Client: A histidine sits in a strand near the N terminus of my target, a GNAT family acetyltransferase from Enterococcaceae. My 92-residue minibinder is modelled against that patch.

The target is: MYTLHTNDTLSLVYKDALDIRKQVFIIEQQVPSEREIDTDEKQAVHFVLYNEQQIPVATVRLLASNDNTMKVQRMAVIKDARRKGYGKILIREIESYVKETKYQKISLGAQVSACDFYRHLGYQEKGDFFWDAGIKHITMTKFIY

The starting binder is: MSEEELDEAVRELEERYGQRGALRRAIYAAAQARDEARLARARRRLEREIRRLKREAPKEALEKLAEFVEAQSKRSPVGRRFLEELVERLRQ

Computed backbone of the complex, before any changes:
């Protein structure tokens, strides 16, 4: 099991990330493709987790929000690979990646149903609830030392 | 050769010898390894595949693979020496 990352939208790693996002967001959740794939693709760092059979099973991207903060976006695990701790592995890999950078904070918009997952990983709610695509969210942050 | 052209050349090598992206992913894993344990796992995968490719692949394809590996080695925090040695082996 291993994780790869890329900022190159021409790489195999990016294509693997898009395949996961297509399965989860476009096909399963019926997000329009023109909303799912946005203008930040080339600015983000895309992460993919591969299982022991080298199948891409989970993805997430990091996007700089300001000089101090990176946003976690597009967290997805393929349906057949859920409940195996893969989301936790990816968040830990992202935290290790950010630790090697100048950025000191990770921020994300968590669906309310995912708050316990991120809270268990040391993220804290910040601000008020908001709606995105009809689903209730809250911003969660963690400082990376 | 551009990085896009090198990526395509290695993809063709993978398809011809039945390695559906596995070779590129193993090279990336070695290049991106942050510690010796991660590097050692990636190295083990690569060694098996490289021995097979040196027996079966034409010299021209191995040279393109060497260029791809060389490009990845420049960005590697702990795998650079291993990847540079691999480049030399591919060119032998």
């Amino acid at each position: 099991m291993y994780t790869l990352h890329t900022n190159d939208t021409l790489s195999l790693v990016y294509k693997d990330a898009l395949d996961i996002r297509k399965q989860v967001f476009i096909i399963e959740q019926q997000v329009p493709s023109e909303r799912e794939i946005d203008t930040d693709e080339k600015q983000a760092v895309h992460f993919v987790l591969y299982n022991e059979q080298q199948i891409p099973v989970a993805t997430v991207r990091l996007l700089a929000s300001n000089d101090n903060t990176m946003k976690v976006q597009r967290m997805a695990v393929i349906k057949d690979a859920r409940r195996k701790g893969y989301g936790k592995i990816l968040i830990r890999e992202i935290e290790s990646y950010v630790k090697e950078t100048k950025y000191q904070k990770i921020s994300l918009g968590a669906q309310v149903s995912a708050c316990d997952f991120y809270r268990h990983l040391g993220y804290q709610e910040k601000g008020d609830f908001f709606w995105d695509a009809g689903i209730k969210h809250i911003t969660m942050t963690k400082f990376i030392y | 050769m551009s990085e896009e052209e090198l990526d395509e050349a290695v993809r063709e090598l993978e398809e011809r010898y039945g390695q559906r992206g596995a070779l590129r992913r193993a090279i990336y894993a070695a290049a991106q390894a942050r510690d010796e344990a991660r590097l050692a796992r990636a190295r083990r995968r690569l060694e098996r595949e490289i021995r097979r490719l040196k027996r079966e692949a034409p010299k021209e394809a191995l040279e393109k693979l060497a260029e791809f590996v060389e490009a990845q080695s420049k960005r590697s925090p702990v795998g650079r020496r291993f990847l540079e040695e691999l480049v030399e082996r591919l060119r032998q």

Consultant: That is the target's His5, in a site that mixes strands, loops and helices. All structures and binding effects here are predicted, and none is measured. Each round mutates the incumbent, the best binder so far.

Client: First come Glu4Arg, Ala26Ser and Ala71Val. Only Glu4, in helix 1, has a steady contact, with the target's Leu10.

Consultant: The variant outperforms the start in silico and becomes the incumbent. Arg4 still meets Leu10, Ser26 in helix 2 hydrogen-bonds to the target's Gln54, and binder Glu3 no longer sits near the target's like-charged Asp8. Either the bond or reduced repulsion could help.

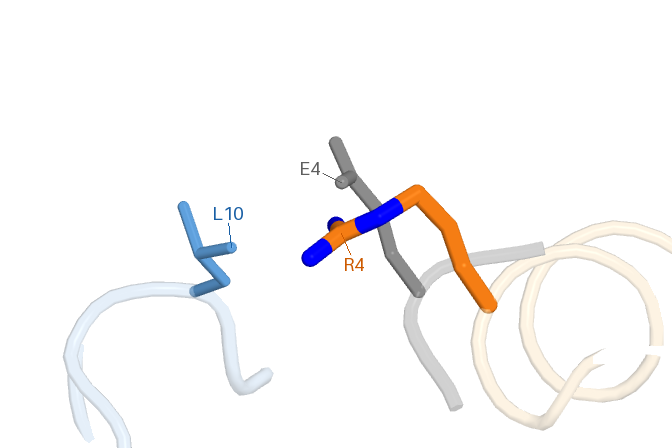
Glu4Arg beside target Leu10, with the old side chain gray, the new one orange and target residues blue. Dashes in these pictures mark polar contacts in a single prediction; only those that persist from model to model count as bonds in the text.

Client: What about Ala22Leu, Glu67Gly and Lys74Glu? Ala22 in helix 2 grazes target Gln54; the helix 4 pair make no steady contact.

Consultant: They tie with the incumbent in silico and are dropped. Leu22 rests against Gln54, without a net benefit in this combination.

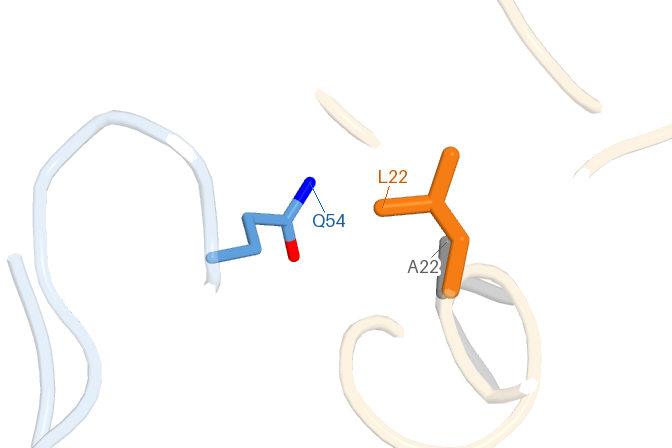
Ala22Leu with target Gln54.

Client: Next are Arg25Asn, Arg38Lys and Arg41Phe. Arg25, in helix 2, lies against target Tyr2, Leu4, Leu12 and Tyr50 and salt-bridges to Asp16. In helix 3, Arg38 pairs with target Glu93 and Arg41 brushes Met1.

Consultant: This set underperforms badly in silico, with no reliable binding pose. Asparagine lacks arginine's reach and charge, a plausible cause among the three changes.

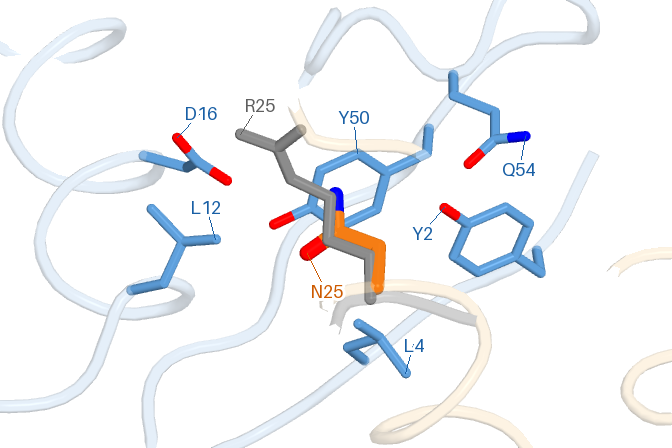
Arg25Asn amid target Tyr2, Leu4, Leu12, Asp16 and Tyr50.

Client: And Gln32Arg, Arg45Glu and Lys64Glu? Gln32, in helix 2, contacts target Leu4 and His5, hydrogen-bonding to both the histidine and its backbone. Arg45, in helix 3, leans on target Tyr2; Lys64 has no steady partner.

Consultant: In silico they underperform by a wide margin, and the binder's placement becomes uncertain. Glutamine's amide both donates and accepts hydrogen bonds, which arginine may be unable to mimic.

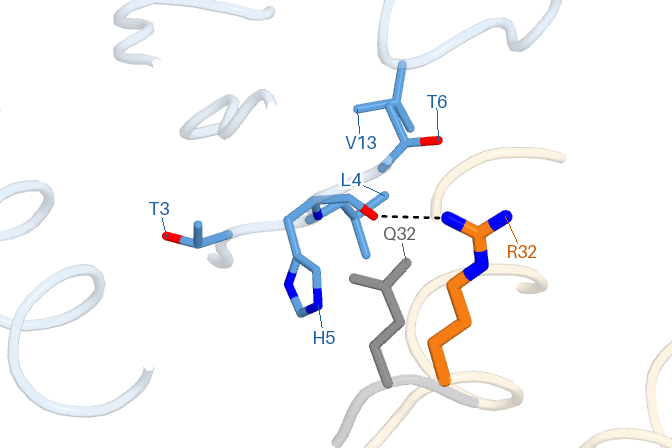
Gln32Arg near target Leu4 and His5.

Client: Suppose Arg25Tyr, Ala29Ile and Arg45Trp? All three old residues touch target Tyr2, and Arg25 also bridges to Asp16.

Consultant: The result strongly underperforms in silico. Tyr25 contacts target Leu12 and Tyr50 but offers Asp16 only a neutral hydrogen bond. Ile29 adds target Leu4, while Trp45 loses Tyr2 and Ser26 loses Gln54. The added bulk may disturb the fit.

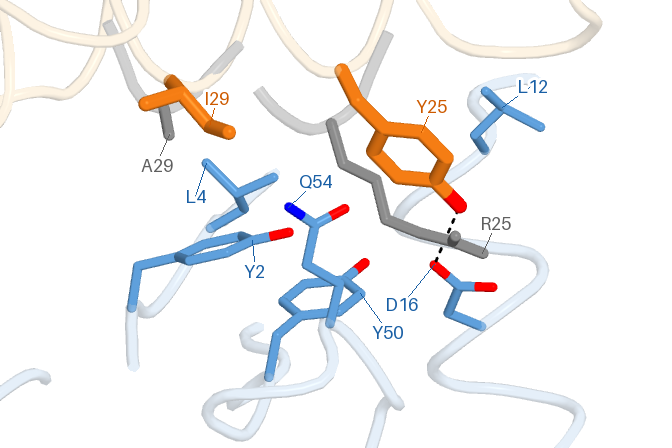
Arg25Tyr and Ala29Ile among target Tyr2, Leu4, Leu12, Asp16 and Tyr50.

Client: How do Ala31Val in helix 2 and Arg91Glu in helix 5 fare? Neither old residue steadily touches the target.

Consultant: They draw level in silico, so the incumbent stays. Neither new residue engages the target, though Arg45 now also meets its Gln54.

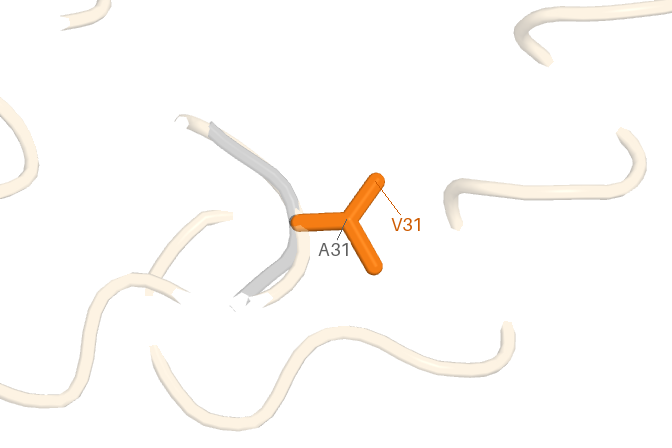
Ala31Val, with no target residue close enough to draw.

Client: Consider Arg4Trp, Arg25Tyr and Arg41Tyr. These arginines respectively contact target Leu10, pair with Asp16 and skim Met1.

Consultant: The trio underperforms heavily in silico, yielding no dependable pose. Removing three positive charges, including Asp16's partner, may be responsible.

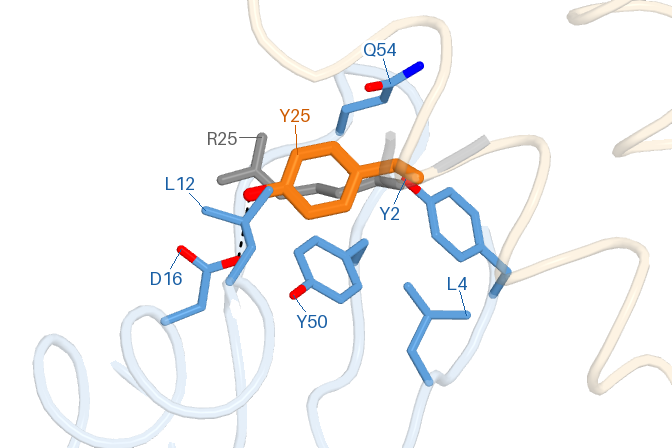
Arg25Tyr with target Leu12, Asp16 and Tyr50.

Client: What of Arg4Leu, Arg25Leu and Gln32Tyr, at the positions facing target Leu10, Asp16 and His5?

Consultant: They underperform severely in silico, and no trustworthy complex emerges. Leucine might suit the nearby hydrophobic residues but cannot pair with Asp16, and tyrosine probably cannot reproduce the bonds to His5.

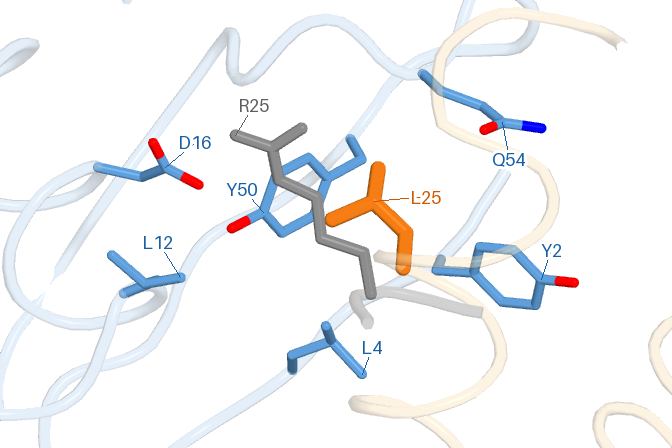
Arg25Leu beside target Leu4, Leu12 and Asp16.

Client: Then Ser26Thr, Gln32Thr and Arg45Asn? The old residues meet target Gln54, His5 and Tyr2, in that order.

Consultant: In silico this variant greatly underperforms, with its docking unresolved. All three stay polar, but Thr32 and Asn45 may be too short for their partners.

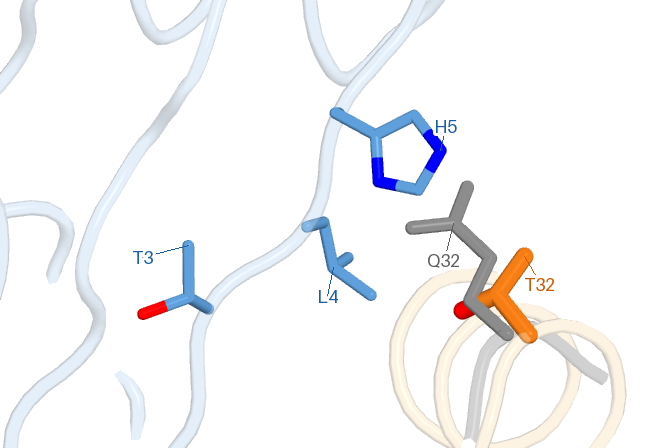
Gln32Thr, overlaid on the earlier pose, near target Leu4 and His5.

Client: Now Gln19Leu in a loop, Ala22Leu, and Glu49Tyr in helix 3. Only Ala22 touches the target, lightly, at Gln54.

Consultant: These outperform the incumbent in silico and all carry forward. Tyr49 hydrogen-bonds to Gln54, Leu22 and Arg45 press against it, and Leu19 has no steady partner. Since Leu22 appeared in an earlier tie, Tyr49 is the likelier contributor, although no variant isolates it.

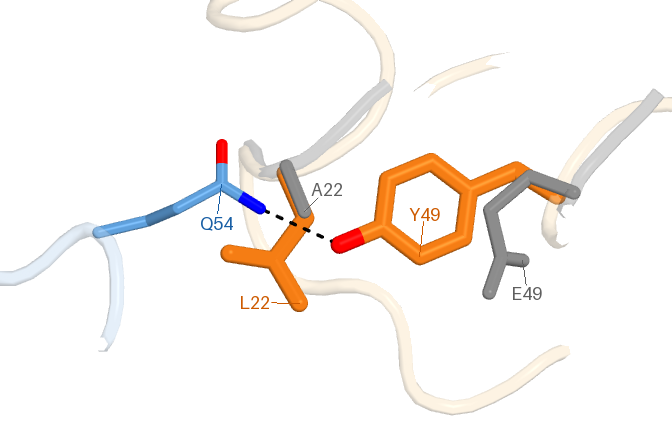
Ala22Leu and Glu49Tyr around target Gln54.

Client: What follows from Arg38Pro, Arg45Lys and Tyr49Trp? Arg38 pairs with target Glu93, Arg45 contacts Tyr2 and Gln54, and Tyr49 bonds to Gln54.

Consultant: The design underperforms sharply in silico. Pro38 and Trp49 lose their partners, Lys45 keeps only Gln54, and both the Ser26 bond and Arg25's contact with Tyr2 vanish. Proline may also distort helix 3.

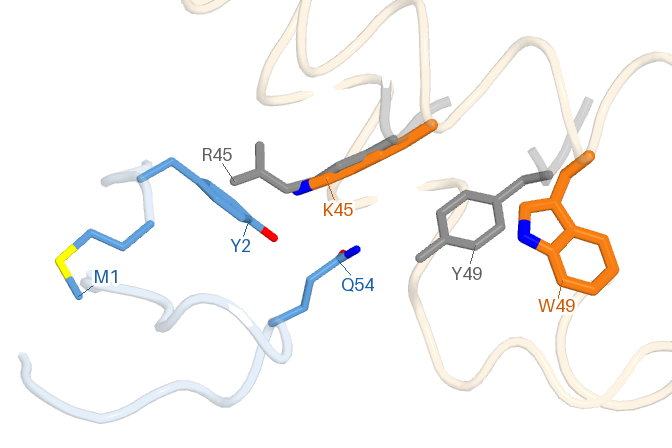
Arg45Lys and Tyr49Trp near target Met1, Tyr2 and Gln54.

Client: Take Gln32Asn and Arg34Tyr. Gln32 bonds to target His5, and Arg34, in a loop, salt-bridges to target Glu93.

Consultant: The pair underperforms markedly in silico, leaving the pose in doubt. Asparagine keeps the amide but is one carbon shorter, and tyrosine has no positive charge; either could matter.

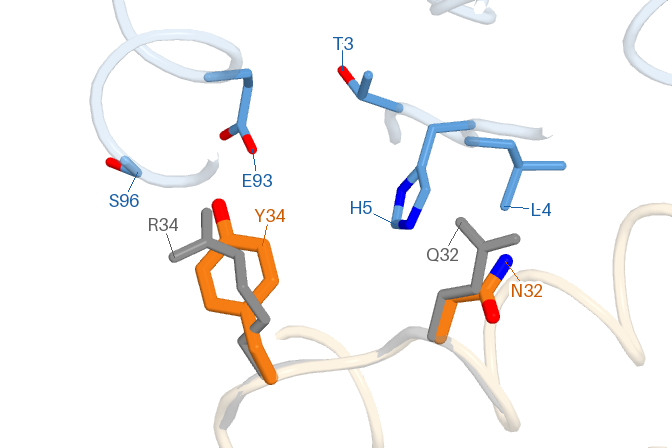
Arg34Tyr and Gln32Asn, overlaid on the earlier pose, with target His5 and Glu93.

Client: And Gln32Asn with Arg34Trp and Tyr49Gly, replacing partners of target His5, Glu93 and Gln54?

Consultant: That combination also underperforms drastically in silico and finds no credible placement. Three polar contacts are at risk together, and glycine tends to loosen helices.

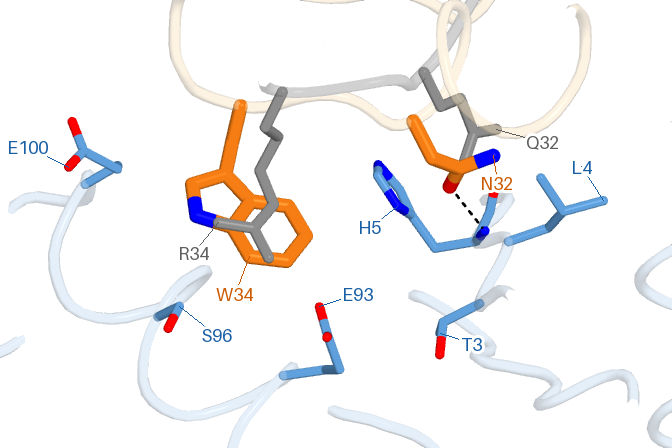
Gln32Asn and Arg34Trp near target His5, Glu93 and Ser96.

Client: How about Ala31Val with Arg45Phe? Ala31 has no steady contact, while Arg45 lies against target Tyr2 and Gln54.

Consultant: In silico the pair outperforms the incumbent and replaces it. Phe45 keeps both contacts, Arg41 gains a hydrogen bond to the backbone of target Met1, and Arg25 leaves Tyr2. Val31 still has no partner, so I suspect the phenyl ring fits well between Tyr2 and Gln54.

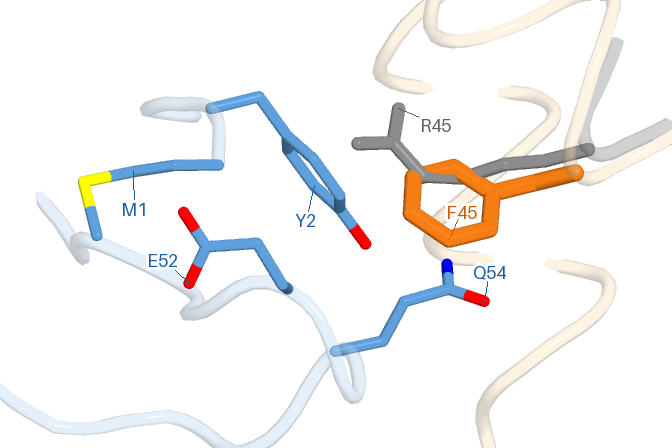
Arg45Phe among target Met1, Tyr2, Glu52 and Gln54.

Client: Next, Arg24Gln and Tyr49Trp. Arg24, in helix 2, rests on target Leu12; Tyr49 bonds to target Gln54.

Consultant: They underperform substantially in silico. Gln24 retains Leu12, but Trp49 only skims Gln54. Losing the tyrosine hydroxyl is a likely cost, though the lost charge at binder position 24 may count too.

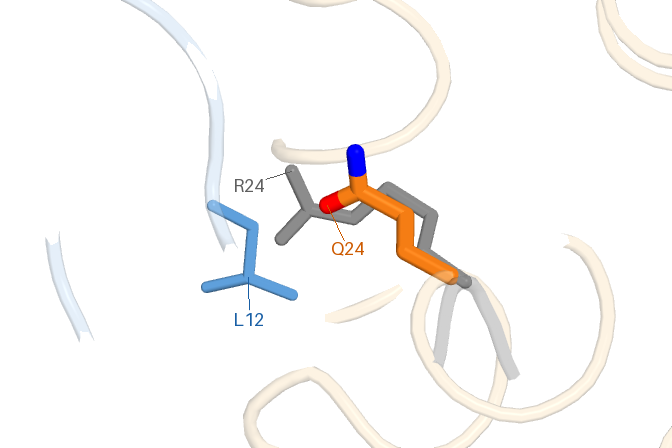
Arg24Gln beside target Leu12.

Client: What happens with Arg4Val and Arg41His? Arg4 now salt-bridges to target Asp8 besides touching Leu10, and Arg41 bonds to the backbone of Met1.

Consultant: The variant matches the incumbent in silico and is set aside. Val4 loses both contacts, while His41 keeps the backbone bond and adds target Tyr2. Either Arg4 matters little or His41 compensates.

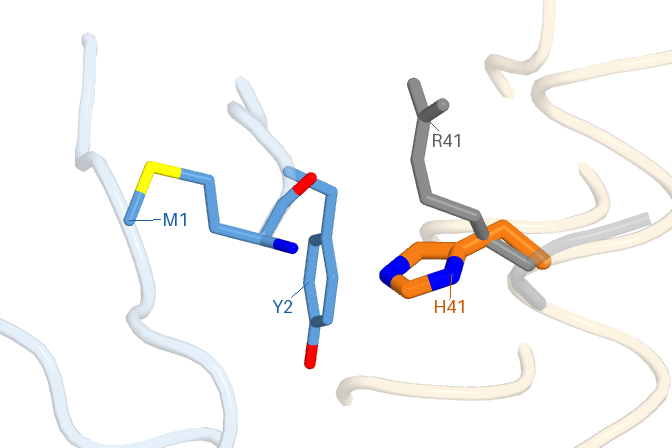
Arg41His with target Met1 and Tyr2.

Client: And Arg4Glu, Arg25Lys and Phe45Glu? Arg4 engages target Asp8 and Leu10, Arg25 Asp16 and Tyr50, and Phe45 Tyr2 and Gln54.

Consultant: In silico they underperform by a long way. Lys25 preserves the salt bridge and contacts target Leu4, Leu12 and Tyr50. However, Glu4 disengages, Glu45 merely grazes Gln54, and the Ser26 and Arg41 bonds disappear. The new carboxylates may suit this acid-bearing surface poorly.

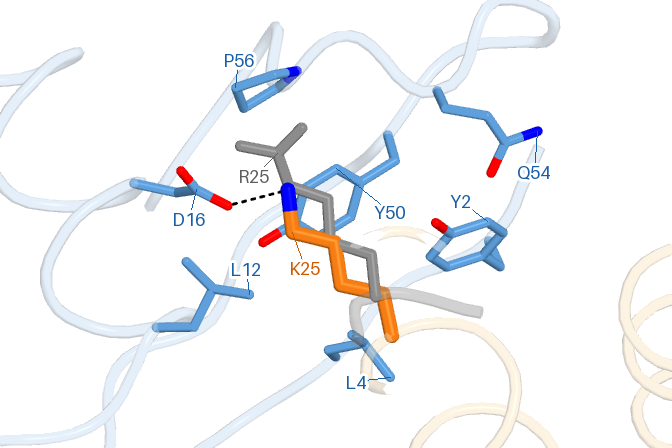
Arg25Lys among target Leu4, Leu12, Asp16 and Tyr50.

Client: Consider Arg25Lys, Gln32Glu and Phe45Glu, whose old residues meet target Asp16, His5 and Tyr2, among others.

Consultant: This set underperforms steeply in silico, with no convincing pose. Lys25 and Glu45 allowed a pose in the previous round, which casts suspicion on Glu32: it has glutamine's shape but cannot normally donate a hydrogen bond.

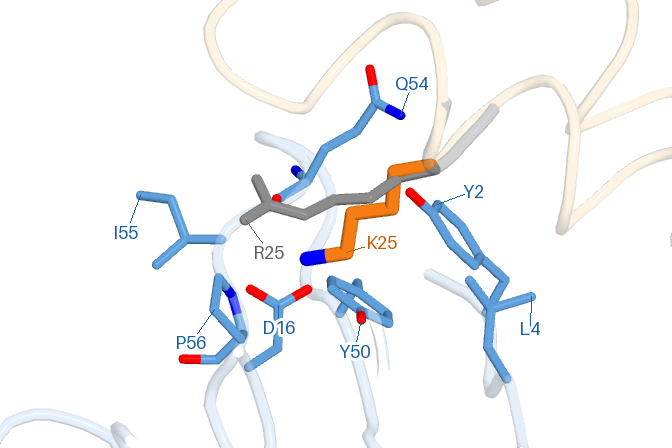
Arg25Lys, overlaid on the earlier pose, near target Leu4, Asp16 and Tyr50.

Client: Which design is best overall?

Consultant: The incumbent from the Ala31Val and Arg45Phe round, which also carries Glu4Arg, Gln19Leu, Ala22Leu, Ala26Ser, Glu49Tyr and Ala71Val. It far outperforms the start in silico, with a confidently predicted interface.

Its sequence is: MSERELDEAVRELEERYGLRGLLRRSIYAAVQARDEARLARARRFLERYIRRLKREAPKEALEKLAEFVEVQSKRSPVGRRFLEELVERLRQ

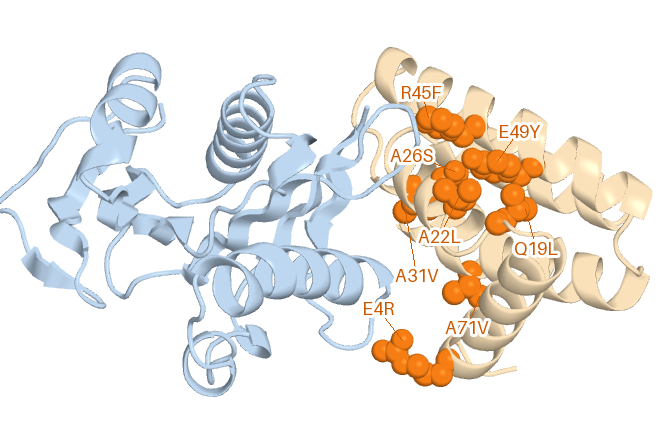
The final complex, with the target pale blue, the binder pale orange and the mutated side chains as orange spheres.

Client: So what does this target want from a binder?

Consultant: The predictions favor Gln32's amide against the target's His5 and Arg25's long, positive side chain against its Asp16 and Tyr50. Every variant changing either fares far worse, though always alongside other mutations. They also favor Arg34 and Arg38 near target Glu93, with the binder's Tyr28 covering target Leu4 and Val13.

Around target Gln54, the favored arrangement is hydrogen bonds from Ser26 and Tyr49 plus nonpolar contact from Leu22 and Phe45, whose ring also meets target Tyr2. Binder positions 4 and 41 look more flexible. The predictions argue against shortening or charging Gln32, removing the positive partners of Asp16 and Glu93, placing glutamate at binder position 45, and using tryptophan at 45 or 49.